# Reading an Antibody Interface on a WXG100 Family Secretion Target

Start with an aspartate. It sits on a helix of a WXG100 family type VII secretion target from *Nocardia*, and in the starting model three side chains of the antibody's light chain reach for it. Here are the two partners.

Target sequence: MADRIQVEVGKLRTAAGKTEDVHDRILAVLSTLQGAMDAKGPVWGNDSVGQQFAGNGTSQGYLASEKNLFKGAGEIATTMDSFSKAQIKTADEFVKMDEQNAGGF

Starting antibody, heavy and light variable domains: VH: EVKLEESGGGLVQPGRSMKLSCVASGFFFAYIKINWVRQSPEKGLEWIAQIDTKSYGYETYYSDSVKGRFTISRDDSKSSVYLQMKNLRSEDMGIYYCTWPIHEQSNWGQGTSVTVSS VL: DVVMTQTPLSLPVSLGDQASISCRSSQSLLDGYGHNRLHWYLQKPGQSPKLLIHRASRRASGVPDRFSGSGSGTDFTLKISRVEAEDLGVYFCSQDYQIPHTFGGGTKLELK

Folding the sequences together gives this model.
Amino acid sequence: MADRIQVEVGKLRTAAGKTEDVHDRILAVLSTLQGAMDAKGPVWGNDSVGQQFAGNGTSQGYLASEKNLFKGAGEIATTMDSFSKAQIKTADEFVKMDEQNAGGF
Amino acid sequence: EVKLEESGGGLVQPGRSMKLSCVASGFFFAYIKINWVRQSPEKGLEWIAQIDTKSYGYETYYSDSVKGRFTISRDDSKSSVYLQMKNLRSEDMGIYYCTWPIHEQSNWGQGTSVTVSS
Amino acid sequence: DVVMTQTPLSLPVSLGDQASISCRSSQSLLDGYGHNRLHWYLQKPGQSPKLLIHRASRRASGVPDRFSGSGSGTDFTLKISRVEAEDLGVYFCSQDYQIPHTFGGGTKLELK
Repeated sequence: MADRIQVEVGKLRTAAGKTEDVHDRILAVLSTLQGAMDAKGPVWGNDSVGQQFAGNGTSQGYLASEKNLFKGAGEIATTMDSFSKAQIKTADEFVKMDEQNAGGF
Repeated sequence: EVKLEESGGGLVQPGRSMKLSCVASGFFFAYIKINWVRQSPEKGLEWIAQIDTKSYGYETYYSDSVKGRFTISRDDSKSSVYLQMKNLRSEDMGIYYCTWPIHEQSNWGQGTSVTVSS
Repeated sequence: DVVMTQTPLSLPVSLGDQASISCRSSQSLLDGYGHNRLHWYLQKPGQSPKLLIHRASRRASGVPDRFSGSGSGTDFTLKISRVEAEDLGVYFCSQDYQIPHTFGGGTKLELK
């Protein structure tokens, strides 16, 4: 019984670590992408075609699409962080239950 | 790489106030927590404050040396973080950096100098 | 607060030497995810600190493989296999496991 609980807790902690690594990697990719985009500046022209591509503030242009991509990826990263924290909390609760069932010491 | 740029430093008399700004570009900013760290010859690198993202309620944390005197805030629409410093003391002198946490990358700005002198 | 102790304070070397820098924390930096929340920075004169190693052993983007980090819990080491002139400066360890985040006092890597 105790050996099975230790194995399940170990699996949960390993899964939480992998989930947190996914969170970290999403943020690293977004940082790299943002830096690359900042370095290149606007790739569209200042004519009417370039203004339409950029979206001129609308949801259909490149700037609006870029914002939506970062928002979606950022929210996924936040979800991964929340999920990893929940996995750690579950692991800690299993350890607490096992200690209580074992009668303290 | 995302560039962080601090501003607002300079010479200030003890007891006065000063507001520092940190600006990043783009949409990445809204999804990272931001720290202020200062560097002085006497204390080296010292963490000062942190502000979390909107998803975590913009929660703030302060070192004991500045708690009650400094306020960190952010405006995600301007990709900016601020450090309002009140009742400045000589021990607050140093170079102030904004930084974002380590996730295989870590960016520090170039820093802004704060001199507290009569 | 977690106290971060670096040794040595100054490390004179010749180019091509191996260098080793120690960082010890007053509390374990191993978090519940199995990550050591210990990071290494290099600060060159007139520059801001730059990340070398995160989570004890992971090289940051663009950092040469002559840099390696090791250790767990409370004892951590940064090694440079062959020191180059661009490696000179002050090295700091840091922890971000506990608030307040804390830094080591620095190790100056300098020519003999």

That aspartate is D21 of the target. Its neighbors E20 and D24 are acidic too, so this side of the site is rich in negative charge. Light H35, R55 and R58 meet D21 at the start. Elsewhere the surface turns greasy: heavy F27 and F28 lie against a patch that includes target L30 and F70. Antibody residues are numbered straight along each chain.

Every structure and every outcome below is computed; nothing has been measured in a lab. Each trial applies one or more mutations to the parent, the best design so far, and a variant becomes the new parent only if it is predicted to bind better. Try to answer each question before reading on.

## The first heavy loop and the acidic helix

Can you tell me, please, whether binding to the target gets worse or better with the heavy F27→Y / light R55→E variant?

Most likely neither; predicted binding stays about level, and the parent is kept. Heavy 27, in the first heavy loop, keeps its backbone H-bond to target Q34 and its packing on E66, K67 and F70. Light 55, in the second light loop, gives up salt bridges with D21 and D24, and light H35 and R58 lose their contacts with D21 as well. Swapping positive for negative beside acids should cost something, so the contacts don't explain why the prediction holds steady.

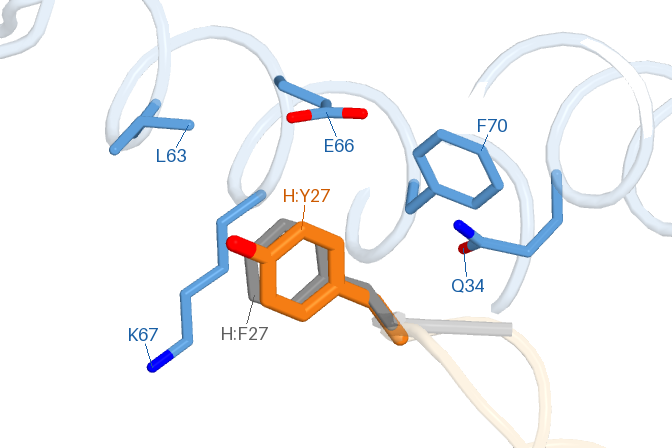
Heavy F27→Y with target residues Q34, L63, E66, K67 and F70; the old side chain is gray, the new one orange and the target's residues blue. Only one of the repeated predictions is pictured each time, with dashes for its possible hydrogen bonds; the description keeps to bonds found in a majority of the models.

Is binding to the target diminished in the light Y33→R variant?

No; it is predicted to be greatly enhanced, and R33 joins the parent. This residue sits in the first light loop, where the tyrosine packs on target A16, G17, E20, S84 and I88. The arginine keeps most of that packing and adds a salt bridge with E20 and an H-bond to S84. Opposite charges meeting is a likely contributor, though removing the tyrosine may matter as much.

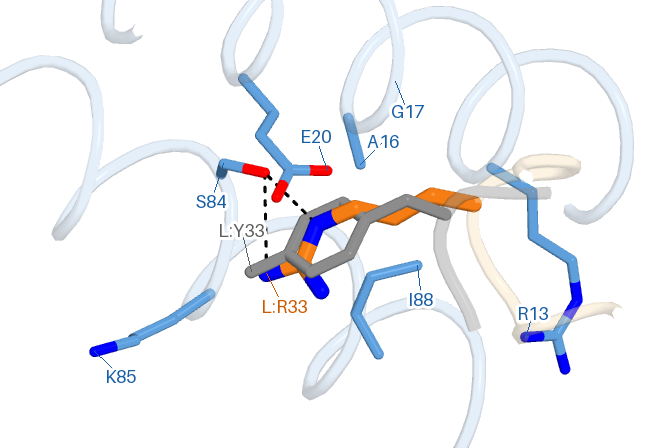
Light Y33→R with target residues R13, A16, G17, E20, S84, K85 and I88.

For binding to the target, is the heavy F27→Y / light R33→V variant an upgrade or a downgrade?

A downgrade, by prediction, so the parent stays. Heavy Y27 again reproduces the contacts of the phenylalanine. Light V33 still packs on A16, G17 and I88 but loses its packing on E20, the salt bridge there and the H-bond to S84. Valine has no charge or polar group to offer, which probably contributes, although the two mutations are not separated.

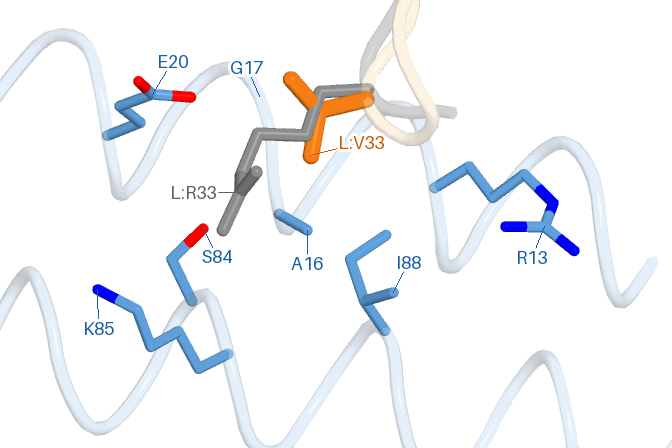
Light R33→V with target residues R13, A16, G17, E20, S84, K85 and I88.

## Heavy 27 and the light loop beside I88

Would it be possible for you to tell me how binding shifts, if at all, with the heavy F27→L / light G32→L variant of this binder?

It shifts upward in the prediction, and both leucines are carried forward. Heavy L27 keeps the backbone H-bond to Q34 and the packing on E66 and F70, while its contact with K67 goes. In the first light loop, G32 has only a faint touch on target R13 and I88; L32 packs on both. More nonpolar surface against I88 may help, but the pair shares the credit.

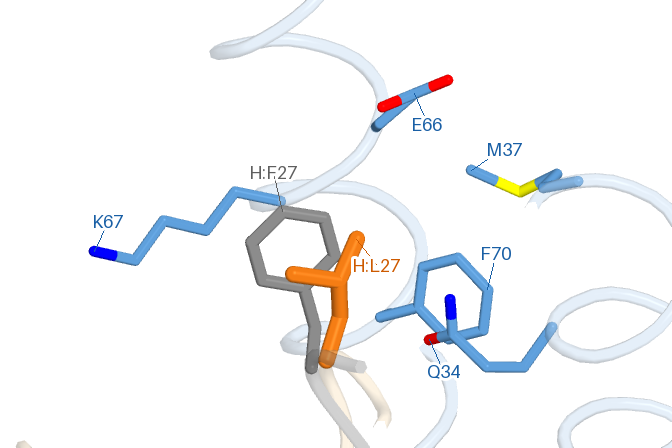
Heavy F27→L with target residues Q34, M37, E66, K67 and F70.

Would heavy W100→I / light L32→F strengthen how the binder grips the target?

No, it is predicted to weaken the grip severely, and the parent stands. In the parent, heavy W100, in the third heavy loop, packs on target S31, and light L32 packs on R13 and I88. With both changed, the model no longer places the binder reliably, so there are no new contacts to read. Phenylalanine is bulkier than leucine and may crowd its spot, but the tryptophan's loss could equally be responsible.

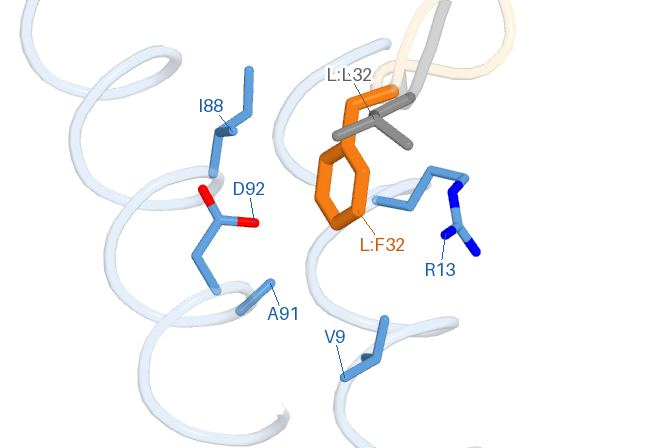
Light L32→F with target residues V9, R13, I88, A91 and D92.

Quick sanity check on heavy I32→L / light R33→Y: gain, loss, or wash?

Loss, and a large one by prediction; neither mutation is kept. Heavy I32, in the first heavy loop, packs on target L27, and the leucine makes only fleeting contact there. Light Y33 packs on A16, G17, E20, S84 and I88, but the salt bridge with E20 and the H-bond to S84 vanish. Heavy Y31 picks up an H-bond to the backbone of K71, evidently too little to compensate. Losing the positive charge may matter, but the pair leaves the cause open.

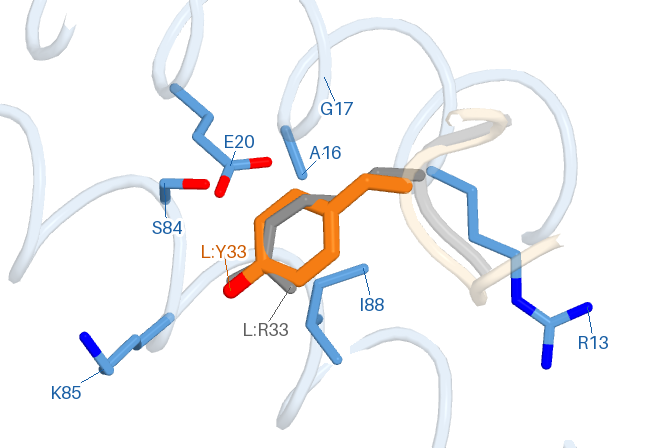
Light R33→Y with target residues R13, A16, G17, E20, S84, K85 and I88.

Can you tell me, please, whether binding to the target gets worse or better with the heavy E104→I / light R33→Y variant?

Much worse, most likely, so the parent remains. Heavy E104, in the third heavy loop, gives up a salt bridge with target R25, and the isoleucine packs on L27 instead. Light Y33 again keeps the packing and loses the polar links to E20 and S84. Contacts also thin out elsewhere: heavy W100 leaves S31, heavy Q105 leaves A28 and light L32 leaves R13. Two charged pairings disappear together, a plausible cost that can't be divided here.

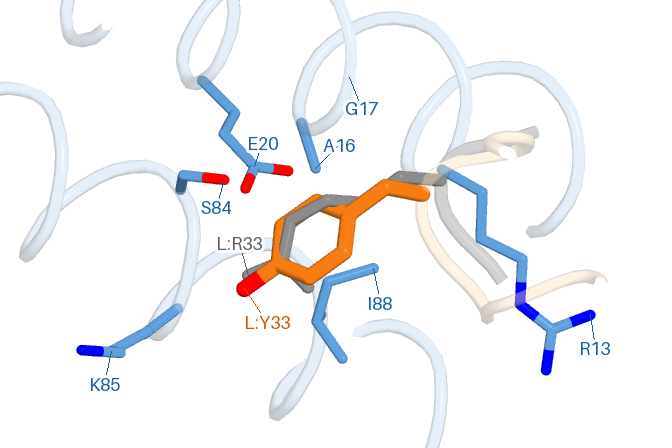
Light R33→Y, in the variant that also carries heavy E104→I, with target residues R13, A16, G17, E20, S84, K85 and I88.

Is binding to the target diminished in the light L32→G / light R33→Y variant?

Yes, strongly diminished by prediction, and the parent is unchanged. Both positions return to their starting residues. G32 hardly meets R13 and I88, while Y33 packs without the salt bridge to E20. Heavy Y56 gains an H-bond to target K85, but heavy Q105 loses A28 and light R55 loses its packing on E20. Less nonpolar contact and less charge pairing both fit the drop; neither is isolated.

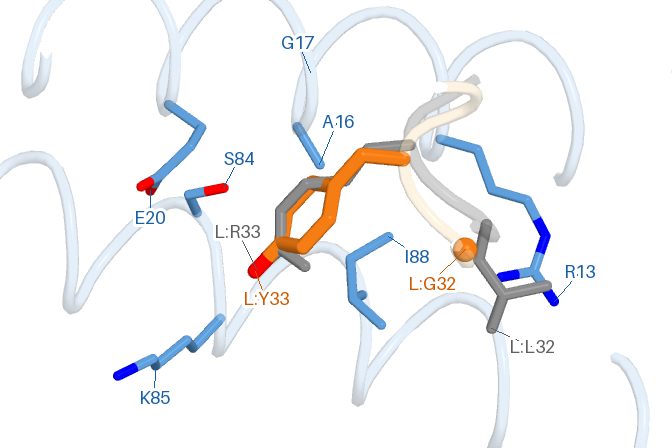
Light L32→G / light R33→Y with target residues R13, A16, G17, E20, S84, K85 and I88.

## The greasy patch and the heavy loops around it

For binding to the target, is the heavy F28→Y / heavy Q105→F variant an upgrade or a downgrade?

Neither; a sideways move in the prediction, and the parent is kept. Heavy Y28 holds the packing on target L30, S31, Q34 and F70 and adds an H-bond to S31. Heavy F105, in the third heavy loop, loses the packing on A28 and the H-bonds to S31 and T32. Heavy V2 and W100 also let go of S31, while Y56 now packs on K85. Perhaps the tyrosine's polar contact offsets what the glutamine gave.

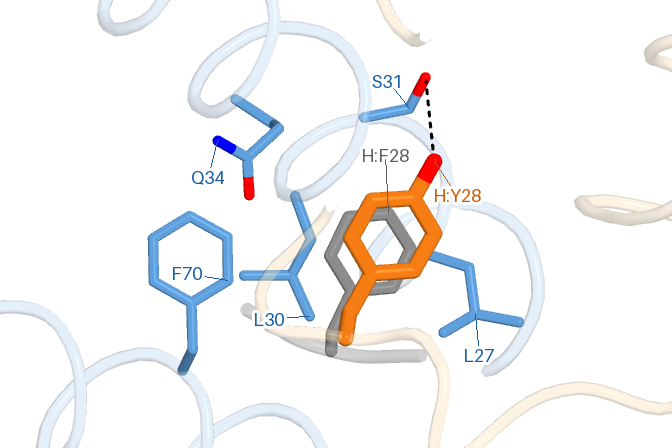
Heavy F28→Y with target residues L27, L30, S31, Q34 and F70.

Would it be possible for you to tell me how binding shifts, if at all, with the heavy F28→M / light H54→N variant of this binder?

It doesn't shift noticeably in the prediction, so the parent stays. Heavy M28 packs on target L27, L30 and S31, giving up Q34 and F70. Light H54, a framework residue, has only a slight touch on D24, and the asparagine has none. Heavy I102 newly packs on L27, while V2 and W100 lose S31. Methionine is also large and nonpolar, which probably lets it stand in for phenylalanine.

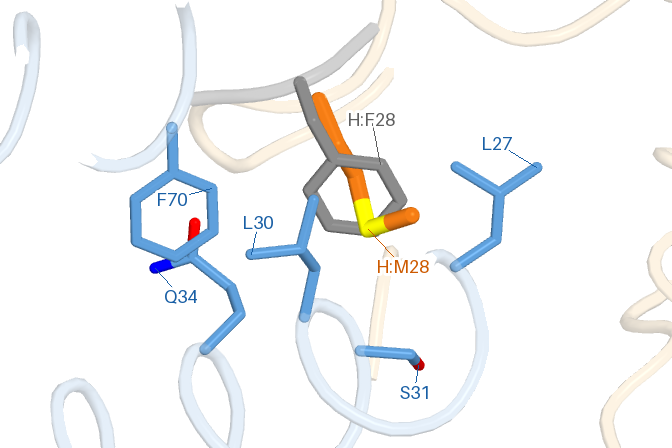
Heavy F28→M with target residues L27, L30, S31, Q34 and F70.

Would heavy Y31→F / light L32→V strengthen how the binder grips the target?

No, predicted binding stays roughly where it was, and neither mutation is adopted. Heavy F31, in the first heavy loop, packs on K71, G74 and E75 just as the tyrosine does, and light V32 still packs on R13 and I88. Only the contact between heavy V2 and S31 drops out. Both replacements keep the nonpolar character of the originals, a likely reason for the tie.

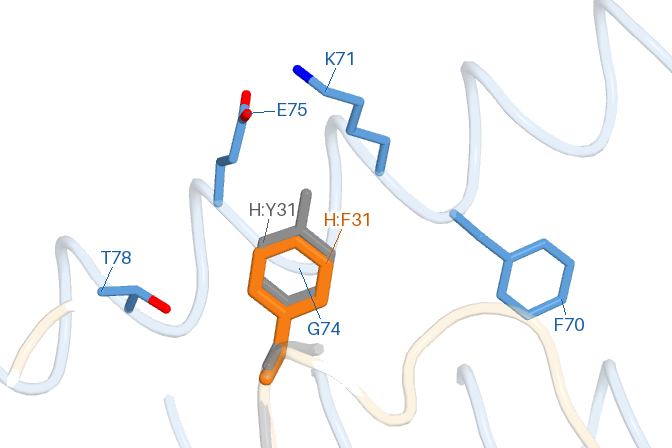
Heavy Y31→F with target residues F70, K71, G74, E75 and T78.

Quick sanity check on heavy Y31→Q / heavy Y56→F: gain, loss, or wash?

Loss, by prediction, and the parent holds. Heavy Q31 packs only on G74, leaving K71 and E75. Heavy 56, in the second heavy loop, trades the tyrosine's H-bond to target D81 for packing on D81 and K85. Heavy V2 again loses S31. Glutamine lacks the broad aromatic ring of tyrosine, which may explain the thinner contact, but the change at 56 could contribute too.

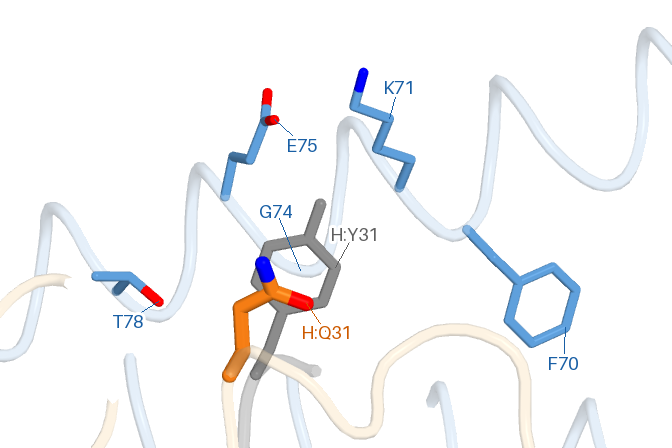
Heavy Y31→Q with target residues F70, K71, G74, E75 and T78.

## The third heavy loop, and light 32 and 33 again

Can you tell me, please, whether binding to the target gets worse or better with the heavy H103→L / heavy E104→Y variant?

Most likely neither, and the parent continues. Heavy L103 keeps the packing on target L27 and packs on D24, where the histidine had an H-bond. Heavy Y104 gives up the salt bridge with R25 and packs on D24. Polar links are exchanged for packing, and the two may roughly balance.

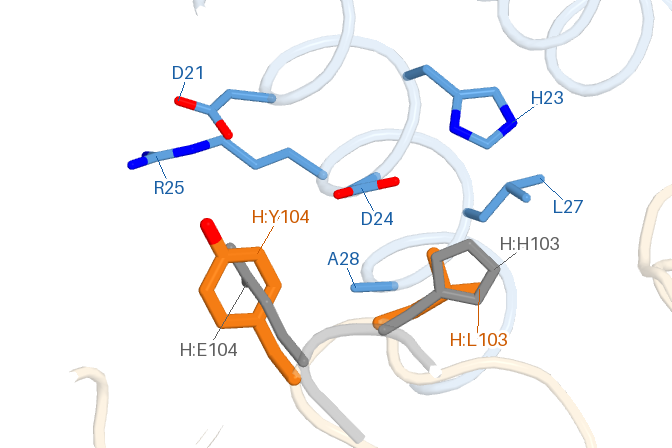
Heavy H103→L / heavy E104→Y with target residues D21, H23, D24, R25, L27 and A28.

Is binding to the target diminished in the light L32→I / light R33→S variant?

No, it is predicted to be undiminished, though not improved, so the parent remains. I32 packs on R13 and I88 as the leucine does. S33 has only loose contact with its surroundings and loses both the salt bridge with E20 and the H-bond to S84. Light H35 gains an H-bond to the backbone of G17, while R55 loses its packing on E20. The contacts don't fully explain the tie, but it suggests that the arginine's charge is not indispensable.

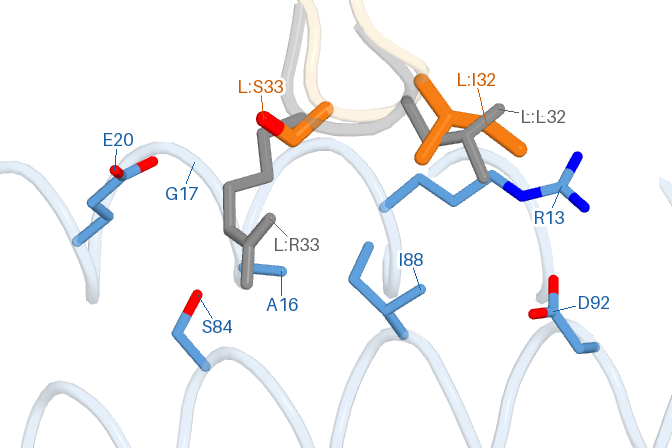
Light L32→I / light R33→S with target residues R13, A16, G17, E20, S84, I88 and D92.

For binding to the target, is the heavy E104→I variant an upgrade or a downgrade?

Neither; predicted binding moves sideways, and the glutamate stays in the parent. I104 swaps the salt bridge with R25 for packing on L27. Heavy W100 loses S31, and Q105 loses A28 and its H-bond to T32. Nonpolar contact with L27 may make up for the lost charge pair. Because this mutation is nearly neutral alone, the large predicted loss seen when it accompanied light R33→Y points to the tyrosine.

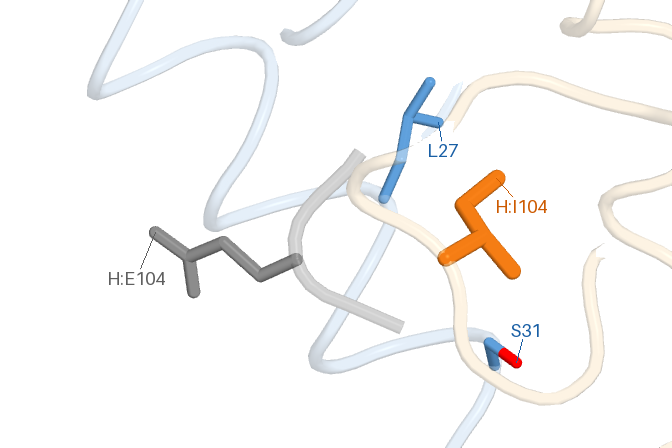
Heavy E104→I with target residues L27 and S31, the old binder laid onto the new pose.

Would it be possible for you to tell me how binding shifts, if at all, with the heavy Y31→F / light R33→Y variant of this binder?

It shifts sharply downward in the prediction, and the parent is kept. Heavy F31 preserves the packing on K71, G74 and E75. Light Y33 preserves its packing as well but loses the salt bridge with E20 and the H-bond to S84; light L32 leaves R13 and R55 leaves E20. Tyrosine again looks like the likelier culprit. Yet serine lost the same polar links without a predicted penalty, so missing charge alone is not a sufficient reason.

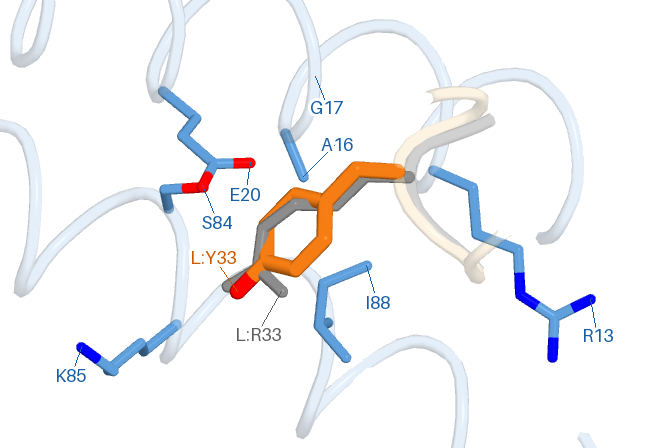
Light R33→Y, in the variant that also carries heavy Y31→F, with target residues R13, A16, G17, E20, S84, K85 and I88.

## The second heavy loop, D21 and the greasy patch

Would heavy T53→I / light H35→K strengthen how the binder grips the target?

Yes, it is predicted to strengthen binding, and both mutations enter the parent. Heavy T53, in the second heavy loop, has no steady contact; I53 packs on target T78. In the first light loop, H35 packs on G17 and E20 and H-bonds to E20 and D21, whereas K35 packs on G17 and forms a salt bridge with D21. Heavy Y31 also gains an H-bond to the backbone of K71, although light R33 loses its salt bridge with E20. A positive charge facing D21 is a reasonable part of the explanation, but the two mutations are not separated.

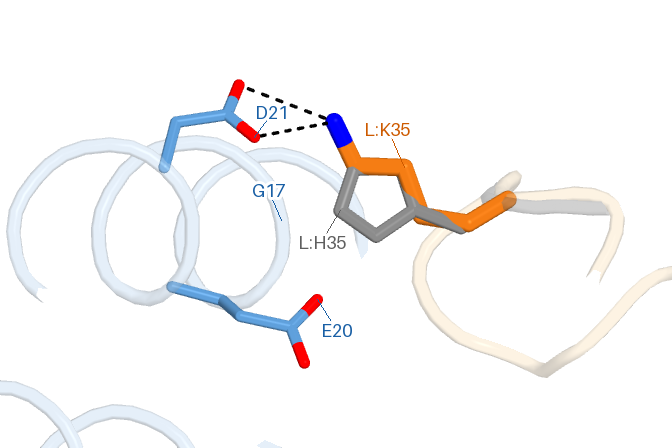
Light H35→K with target residues G17, E20 and D21.

Quick sanity check on heavy F28→E: gain, loss, or wash?

Loss, and a large one by prediction, so the parent is unchanged. F28 packs on target L30, S31, Q34 and F70. With glutamate there, the model can't settle on a dependable placement, and no new contacts can be read. A negative charge is probably a poor match for this largely nonpolar patch.

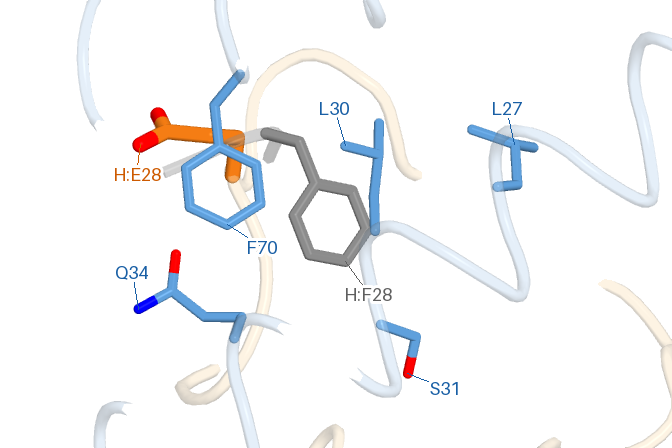
Heavy F28→E with target residues L27, L30, S31, Q34 and F70.

## The best design overall

The best design is the last parent: the starting antibody with heavy F27→L and T53→I and light G32→L, Y33→R and H35→K. Its binding is predicted to be far better than that of the start.

Final antibody, heavy and light variable domains: VH: EVKLEESGGGLVQPGRSMKLSCVASGLFFAYIKINWVRQSPEKGLEWIAQIDIKSYGYETYYSDSVKGRFTISRDDSKSSVYLQMKNLRSEDMGIYYCTWPIHEQSNWGQGTSVTVSS VL: DVVMTQTPLSLPVSLGDQASISCRSSQSLLDLRGKNRLHWYLQKPGQSPKLLIHRASRRASGVPDRFSGSGSGTDFTLKISRVEAEDLGVYFCSQDYQIPHTFGGGTKLELK

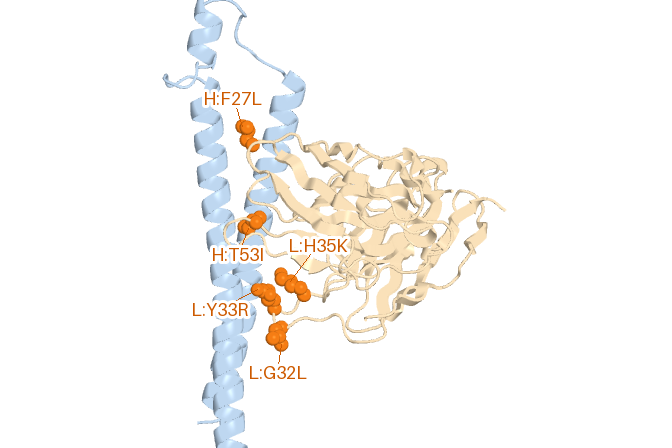
The whole final complex, with the target pale blue, the binder pale orange and the side chains that differ from the start shown as orange spheres.

## What this target wants from a binder

Toward E20, D21 and D24, the predictions favor positive side chains from the light chain. In the final model, K35 pairs with D21, R37 with E20, and R55 with all three acids. Not every charge is proven necessary: light R55→E, tried with heavy F27→Y, came out level.

At light 33, arginine is the favored choice and tyrosine the one to avoid, since every return to tyrosine brought a large predicted loss. Serine held level alongside L32→I, and valine was worse alongside heavy F27→Y. At light 32, a medium-sized nonpolar residue suits R13 and I88: leucine sits in the best design, with isoleucine and valine level in their pairs. Phenylalanine remains doubtful, because it was tried only with heavy W100→I.

On the heavy chain, position 28 wants a large, mostly nonpolar side chain against L30 and S31. Phenylalanine, tyrosine and methionine all serve in the predictions; glutamate does not. Position 27 accepts phenylalanine, tyrosine or leucine, all keeping the backbone H-bond to Q34. At 31, an aromatic ring over K71 and G74 is the safer choice, since glutamine appeared only in a losing pair. Isoleucine at 53 is promising against T78, but its share of the gain is unknown.

The third heavy loop looks more forgiving at 103 and 104, where nonpolar or aromatic replacements held level. W100 is best left alone until it is tested by itself.